Researcher: The target is an XRE family transcriptional regulator from the Patescibacteria group.

Target sequence: MKNKIQHKRYDIEKIKKLPRFDDILAEKLKDSEFKKRHLLAVRRLNLAQKIIEEREKTRMTQSAFAKELKTSQSFIARVESGNQNITVDVLMRMADVLSREQRRTVVFGISGTKKC

Starting minibinder: GEEPTAEEREEQKEAFYLFAAALRGLYTVERKYENGEIDEETAERRIDRYEKIMATALPLAQLFMERNQ

Computed backbone of the complex, before any changes:
């Protein structure tokens, strides 16, 4: 009954068996610079996933979405894969296009730093 | 020369960061599915995407791992 969740995990088992991956990651997470960069990558991927989901609700392809944003399909592809830093203006325009196309307010959440 | 440039070394490190982030994202999706926070279709789509990101980043991430002692 739960078999479908695992069928797309290509290469993960091989990667987890690499003798140094877990050790390298654990050691690097002790380094504040690495931890900061790793968490930034995590946050980019979380945002990318939300952008993909909202675009798919509009039924727009990446190319169609790019046209609405007056940018290239390759830029959208990089954003959606977490390989592109985007400006606040671009993010706001994405929210505007997605909100108009869905006739509802689309909200992108960005967590801040906790001090206490 | 044959040695990677400083820029190439940085790209390999960035690929490792992205790979590790995608793997963490995949584990998070699996946990949310098990907890009932997302449905199976959503979980499958997110896992597929993380796996594709990992596959794309793997060649450079692997070079980083091989060179890091």
């Amino acid at each position: 009954m739960k078999n479908k969740i695992q069928h797309k995990r290509y290469d993960i088992e091989k990667i987890k068996k690499l003798p140094r991956f877990d050790d390298i990651l654990a050691e690097k997470l002790k380094d504040s610079e690495f931890k900061k960069r790793h968490l930034l990558a995590v946050r980019r991927l979380n945002l990318a996933q939300k952008i993909i989901e909202e675009r798919e609700k509009t039924r727009m392809t990446q190319s169609a979405f790019a046209k609405e944003l007056k940018t290239s399909q390759s830029f959208i592809a990089r954003v959606e894969s977490g390989n592109q830093n985007i400006t606040v203006d671009v993010l706001m325009r994405m929210a505007d296009v997605l909100s108009r196309e869905q006739r509802r307010t689309v909200v992108f959440g960005i967590s801040g730093t906790k001090k206490c | 020369g044959e040695e990677p440039t400083a820029e190439e070394r940085e790209e390999q490190k960035e690929a490792f960061y992205l790979f590790a982030a995608a793997l963490r994202g995949l584990y998070t999706v699996e946990r949310k599915y098990e907890n009932g926070e997302i449905d199976e279709e959503t979980a499958e789509r997110r896992i597929d995407r993380y796996e594709k990101i990992m596959a794309t980043a793997l060649p450079l991430a692997q070079l980083f791992m091989e060179r890091n002692q």

Modeller: All structures and binding effects here are computed predictions, not experimental measurements.

Researcher: The first trial makes K13->L and L18->M in the binder's first helix. K13 has no lasting contact, and L18 rests against target L45. What happens?

Modeller: Predicted binding is stronger, and this becomes the working design. L13 meets target F34, while M18 keeps L45 and adds A41 and G82. Greater nonpolar coverage probably helps, though neither mutation can be credited alone.

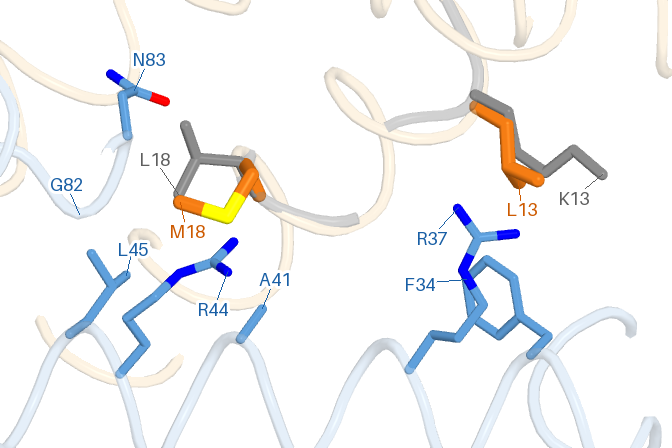
K13->L and L18->M near target F34, A41, L45 and G82, with old side chains gray, new ones orange and target residues blue. The close-ups each come from a single predicted structure, whose polar contacts are dashed; the discussion ignores those that don't recur across predictions.

Researcher: What about Y50->L in the second helix, where the tyrosine grazes target L45 and Q49?

Modeller: Predicted binding is about the same, so Y50 stays. Leucine makes no lasting contact, suggesting that those light touches contribute little here.

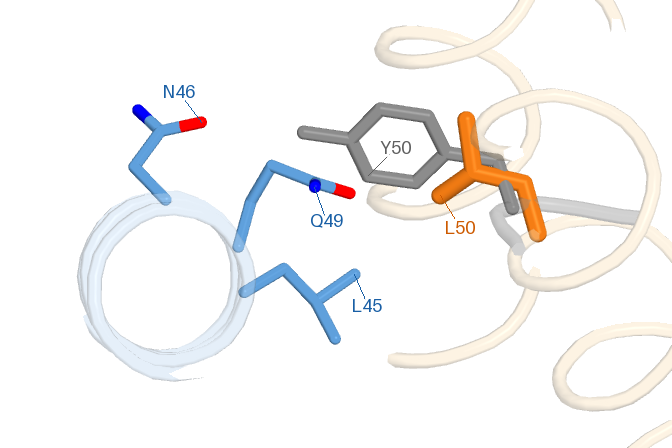
Y50->L beside target L45, N46 and Q49.

Researcher: Next come A20->G and M65->W. A20 lies against target F21 and L25, and M65 against F21 and I24.

Modeller: The pair is computed to be strongly unfavorable and is dropped. G20 only brushes the target, and W65 trades F21 for L18 and P19 while keeping I24. Glycine may loosen the helix, or tryptophan may fit poorly; both weaken contact with F21.

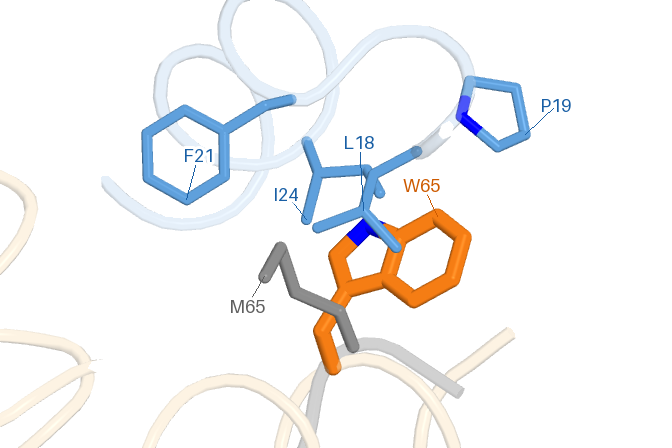
M65->W near target L18, P19, F21 and I24.

Researcher: Binder E30 hydrogen-bonds to target H7. How does E30->H fare?

Modeller: Predicted binding is weaker, so E30 remains. Histidine loses that contact, and binder Y17 and M18 lose touch with target A41. The carboxylate probably makes a better partner for H7.

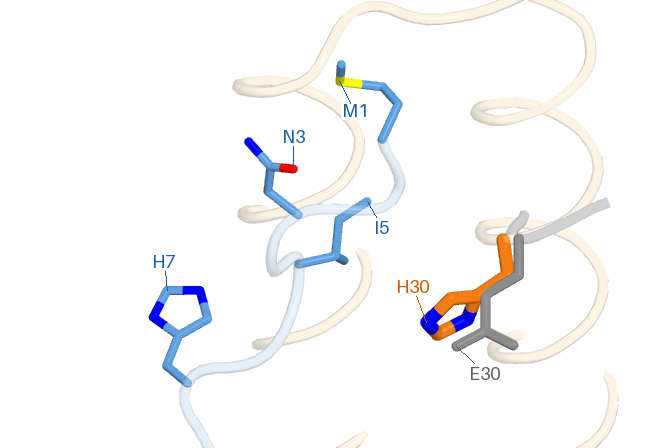
E30->H near target I5 and H7.

Researcher: Now R45->K with R49->F, in the second helix. R45 forms a salt bridge with target E56. R49 touches target Q49 and I52, hydrogen-bonding to Q49 and the backbones of L45 and E80.

Modeller: These are computed to be favorable, and both enter the working design. K45 keeps the salt bridge. F49 nestles against target L45, A48, Q49 and I52, and binder I53 gains contact with L45. A ring plausibly suits this largely nonpolar patch, although it is not tested alone.

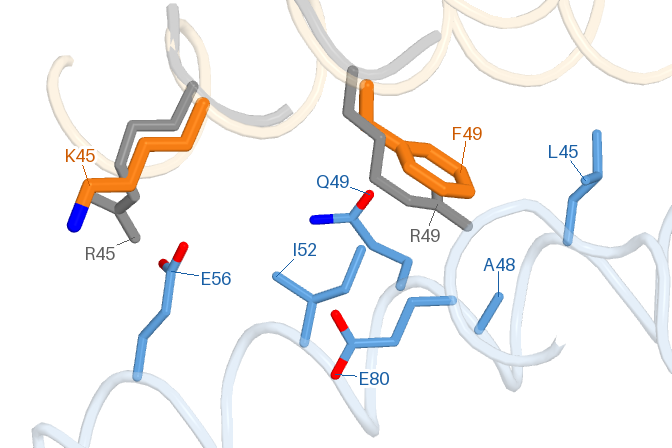
R45->K and R49->F near target L45, A48, I52 and E56.

Researcher: And Y17->W with T42->V? Y17 touches target F34, R37 and H38 and hydrogen-bonds to R37, while T42 has no regular partner.

Modeller: Predicted binding weakens, and neither is kept. W17 touches the same residues without the hydrogen bond, and V42 makes no contact. The larger ring may fit awkwardly, but an effect of valine on the binder's helix is also possible.

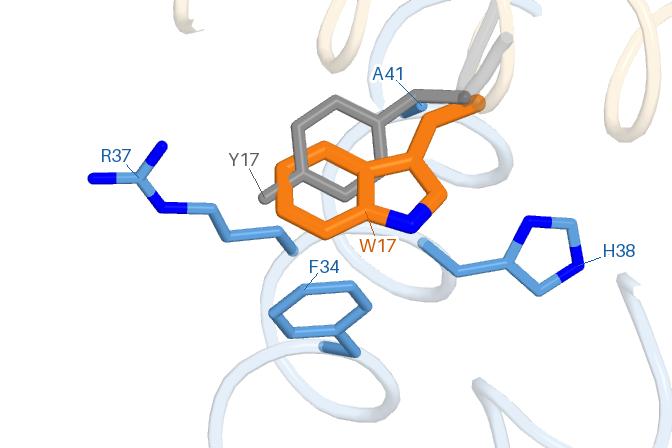
Y17->W beside target F34, R37 and H38.

Researcher: What does A20->Y do, given the alanine's contacts with target F21 and L25?

Modeller: It is computed to be unfavorable, so alanine stays. Tyrosine keeps L25 and reaches H38 but loses F21. The space probably suits something smaller.

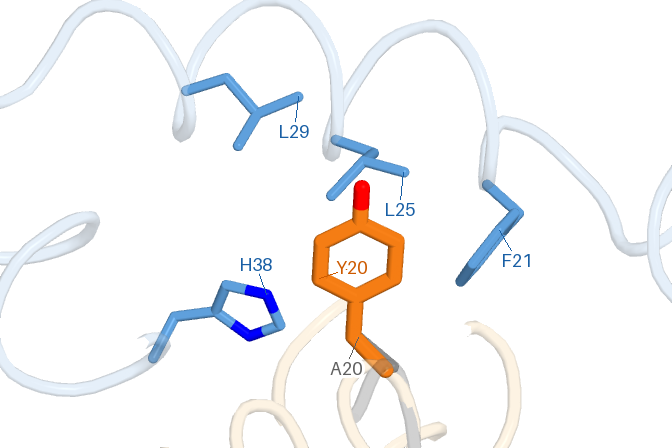
A20->Y among target F21, L25 and H38.

Researcher: Binder Y50 now leans on target L45. What follows from Y50->I?

Modeller: Predicted binding is much weaker, and the mutation is discarded. Isoleucine has no lasting contact, but neither does the tolerated leucine, so contacts alone don't explain this. Branching next to the backbone may suit this helical position poorly.

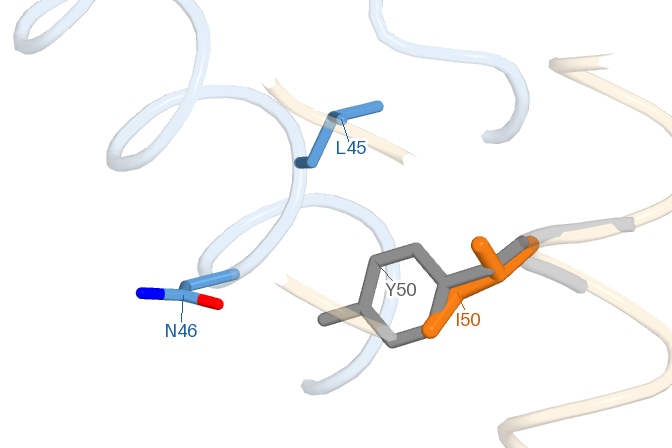
Y50->I near target L45 and N46.

Researcher: The next trial pairs D48->Q with F64->D. D48 has a salt bridge to target R9, and F64 lies along target K28.

Modeller: Predicted binding hardly changes, and the working design stands. Q48 loses its salt bridge while D64 forms one with K28. The effects may cancel, or both may be small.

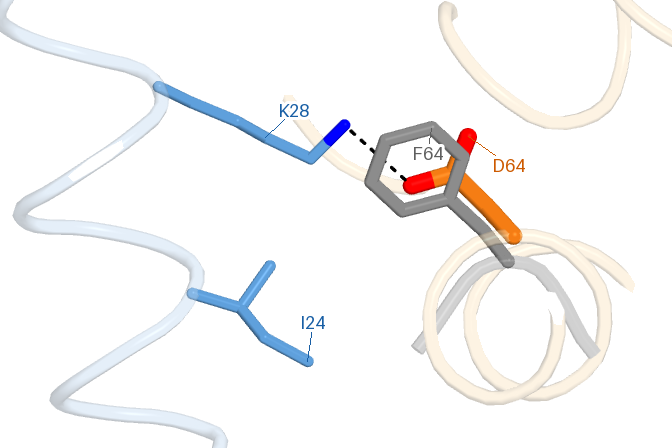
F64->D near target I24 and K28.

Researcher: What about A43->T, where the alanine touches target I5?

Modeller: That is computed to be neutral and is not adopted. Threonine also touches I5, so its extra bulk apparently adds little.

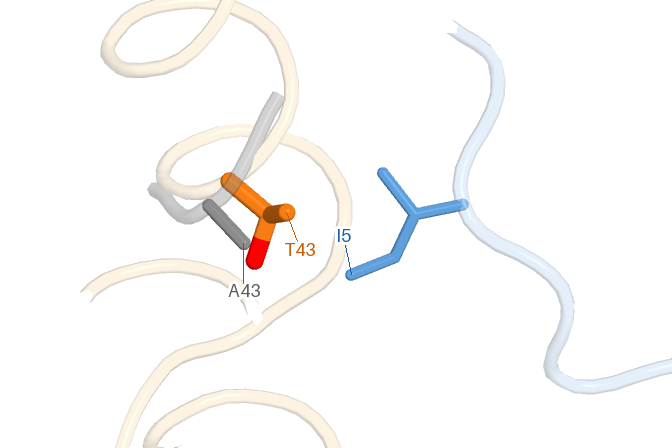
A43->T beside target I5.

Researcher: Then F49->H with N68->A. F49 covers target L45, A48, Q49 and I52, and N68 hydrogen-bonds to target K28.

Modeller: Predicted binding is far weaker, so both are rejected. H49 retains only I52, binder I53 loses target L45, and A68 merely skims I24 and K28. A smaller, more polar ring probably covers the patch poorly, though the lost hydrogen bond may also matter.

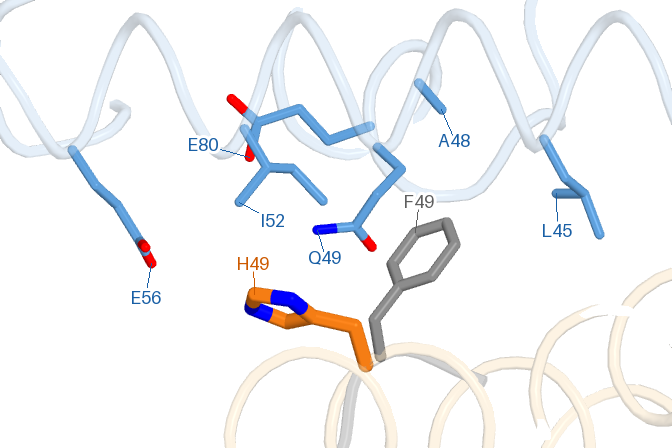
F49->H near target L45, A48, Q49 and I52.

Researcher: How about Y17->I, replacing the tyrosine that touches target F34, R37 and H38 and hydrogen-bonds to R37?

Modeller: Here predicted binding is stronger, and I17 joins the working design. It keeps F34 and R37 without H38 or the hydrogen bond, so that bond is evidently dispensable. A compact nonpolar side chain may fit better than a large ring, though the contacts don't show why.

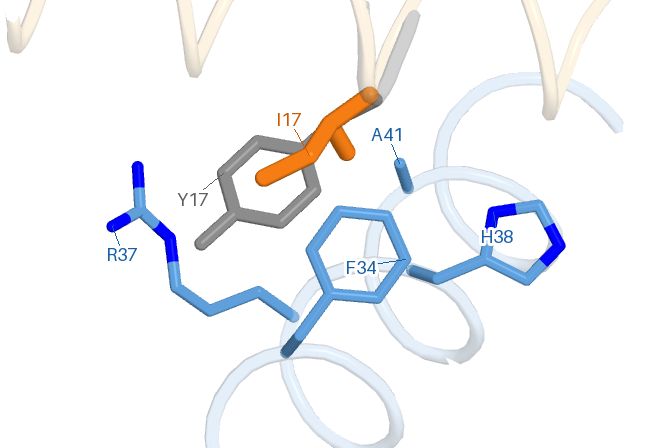
Y17->I beside target F34, R37 and H38.

Researcher: Next are A21->R and E44->Y. A21 sits against target A41 and V42, and E44 just brushes target I5.

Modeller: Together they are computed to be highly unfavorable, and neither is retained. R21 loses A41, touches V42 and L45, and hydrogen-bonds to N46. Y44 meets I5 and Q6, bonding to the Q6 backbone. Meanwhile binder R24 loses target V42, and binder Y50 loses L45 and Q49. Arginine may crowd its neighbors, but the effects aren't separated.

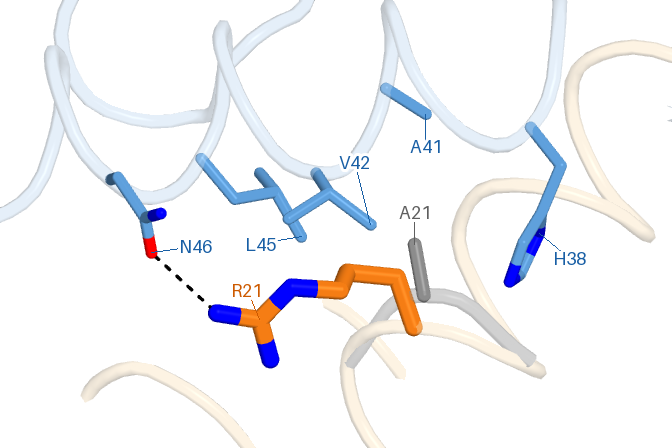
A21->R near target A41, V42, L45 and N46.

Researcher: What of F19->Y with E44->R? F19 touches target L18 and F21, and E44 has its faint contact with target I5.

Modeller: Predicted binding is essentially unchanged, so the working design stays. Y19 keeps F21 and swaps L18 for I15, hydrogen-bonding to its backbone, while R44 rests on I5. The new contacts may simply offset the lost one.

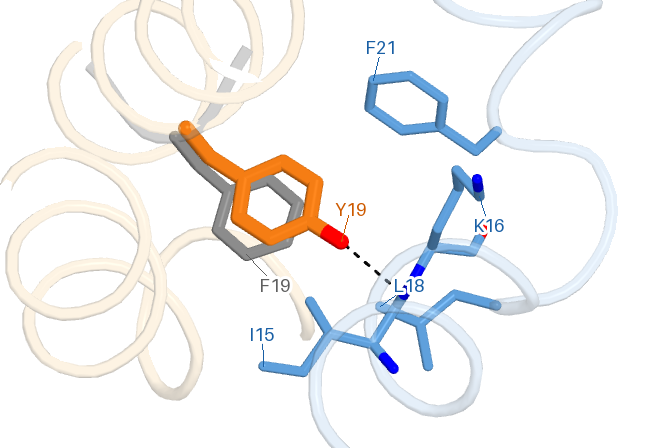
F19->Y near target I15, L18 and F21.

Researcher: Binder Y50 now touches target L45 and Q49 and hydrogen-bonds to N46 and Q49. What does Y50->M give?

Modeller: It is computed to be neutral, and tyrosine remains. Methionine keeps only L45, while binder I53 gains target S81. The hydrogen bonds appear to be optional.

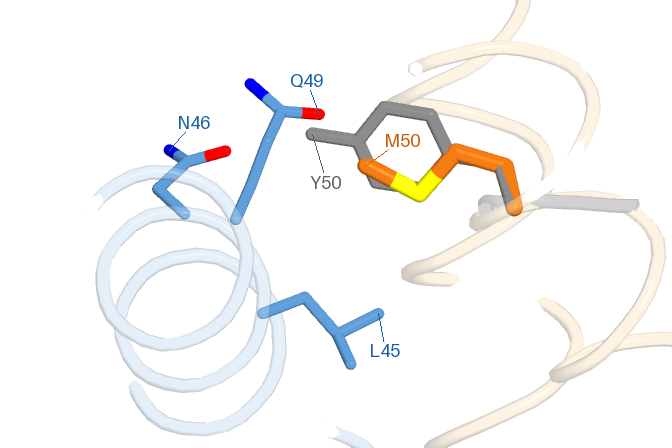
Y50->M beside target L45, N46 and Q49.

Researcher: And E3->P, in the binder's opening loop, which has no lasting contact at that position?

Modeller: Predicted binding stays level, and E3 is kept. Proline doesn't engage the target either, as expected this far from the interface.

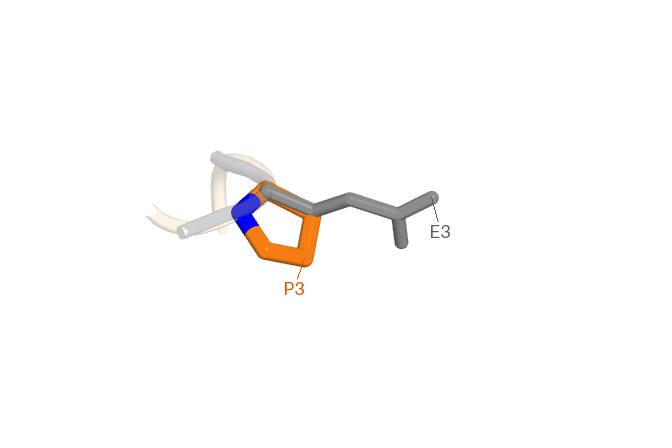
E3->P, with no target residue close enough to draw.

Researcher: What happens with A20->K, at the alanine facing target F21 and L25?

Modeller: The result is weaker predicted binding, so A20 stays. Lysine keeps both contacts and adds H38. As with tyrosine, size may be the problem, here with a charge beside nonpolar residues as well.

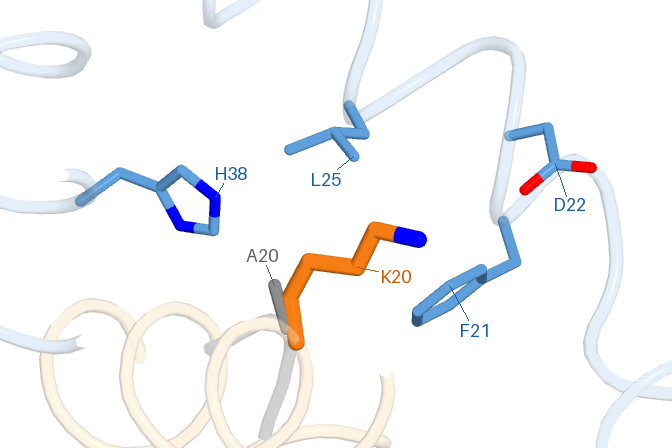
A20->K among target F21, L25 and H38.

Researcher: Now R46->Q with N68->Q. R46 touches target Q49 and forms a salt bridge with E53, while N68 grazes target I24 and K28.

Modeller: Predicted binding is similar, and neither is carried forward. Q46 keeps Q49 without the salt bridge, Q68 touches I24, and binder Y50 loses target Q49. The salt bridge seems unnecessary, unless Q68 compensates.

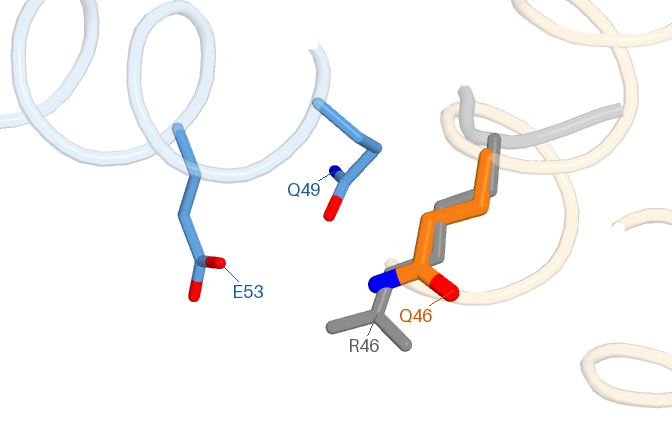
R46->Q near target Q49 and E53.

Researcher: Which design is best overall?

Modeller: The one carrying K13->L, Y17->I, L18->M, R45->K and R49->F. Its predicted binding is much stronger than the starting design's, and its interface is modelled with confidence.

Final sequence: GEEPTAEEREEQLEAFIMFAAALRGLYTVERKYENGEIDEETAEKRIDFYEKIMATALPLAQLFMERNQ

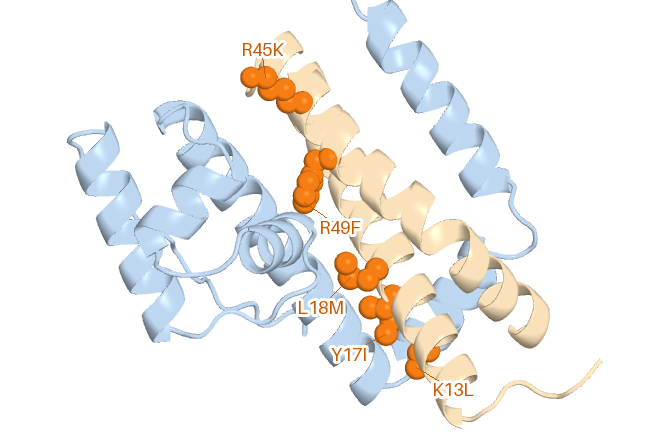
The final complex, with the target pale blue, the binder pale orange and side chains that differ from the start as orange spheres.

Researcher: What does this target want from a binder?

Modeller: The predictions favor nonpolar coverage of its helices. Binder L13 and I17 meet target F34 and R37, with binder E10 and E14 supplying salt bridges to R37. Binder F16, F19, L23 and M65 surround target F21. Binder M18, F49 and I53 cover target L45, with the F49 ring extending to I52.

They also favor alanine at binder position 20, probably at 21 too, and glutamate over histidine at 30. Position 50 accepts tyrosine, leucine or methionine, but isoleucine is best avoided. So are large side chains at 20 and, less certainly because they come from paired mutations, glycine at 20, tryptophan at 17 or 65, arginine at 21 and histidine at 49. Close fit appears to matter more than extra hydrogen bonds.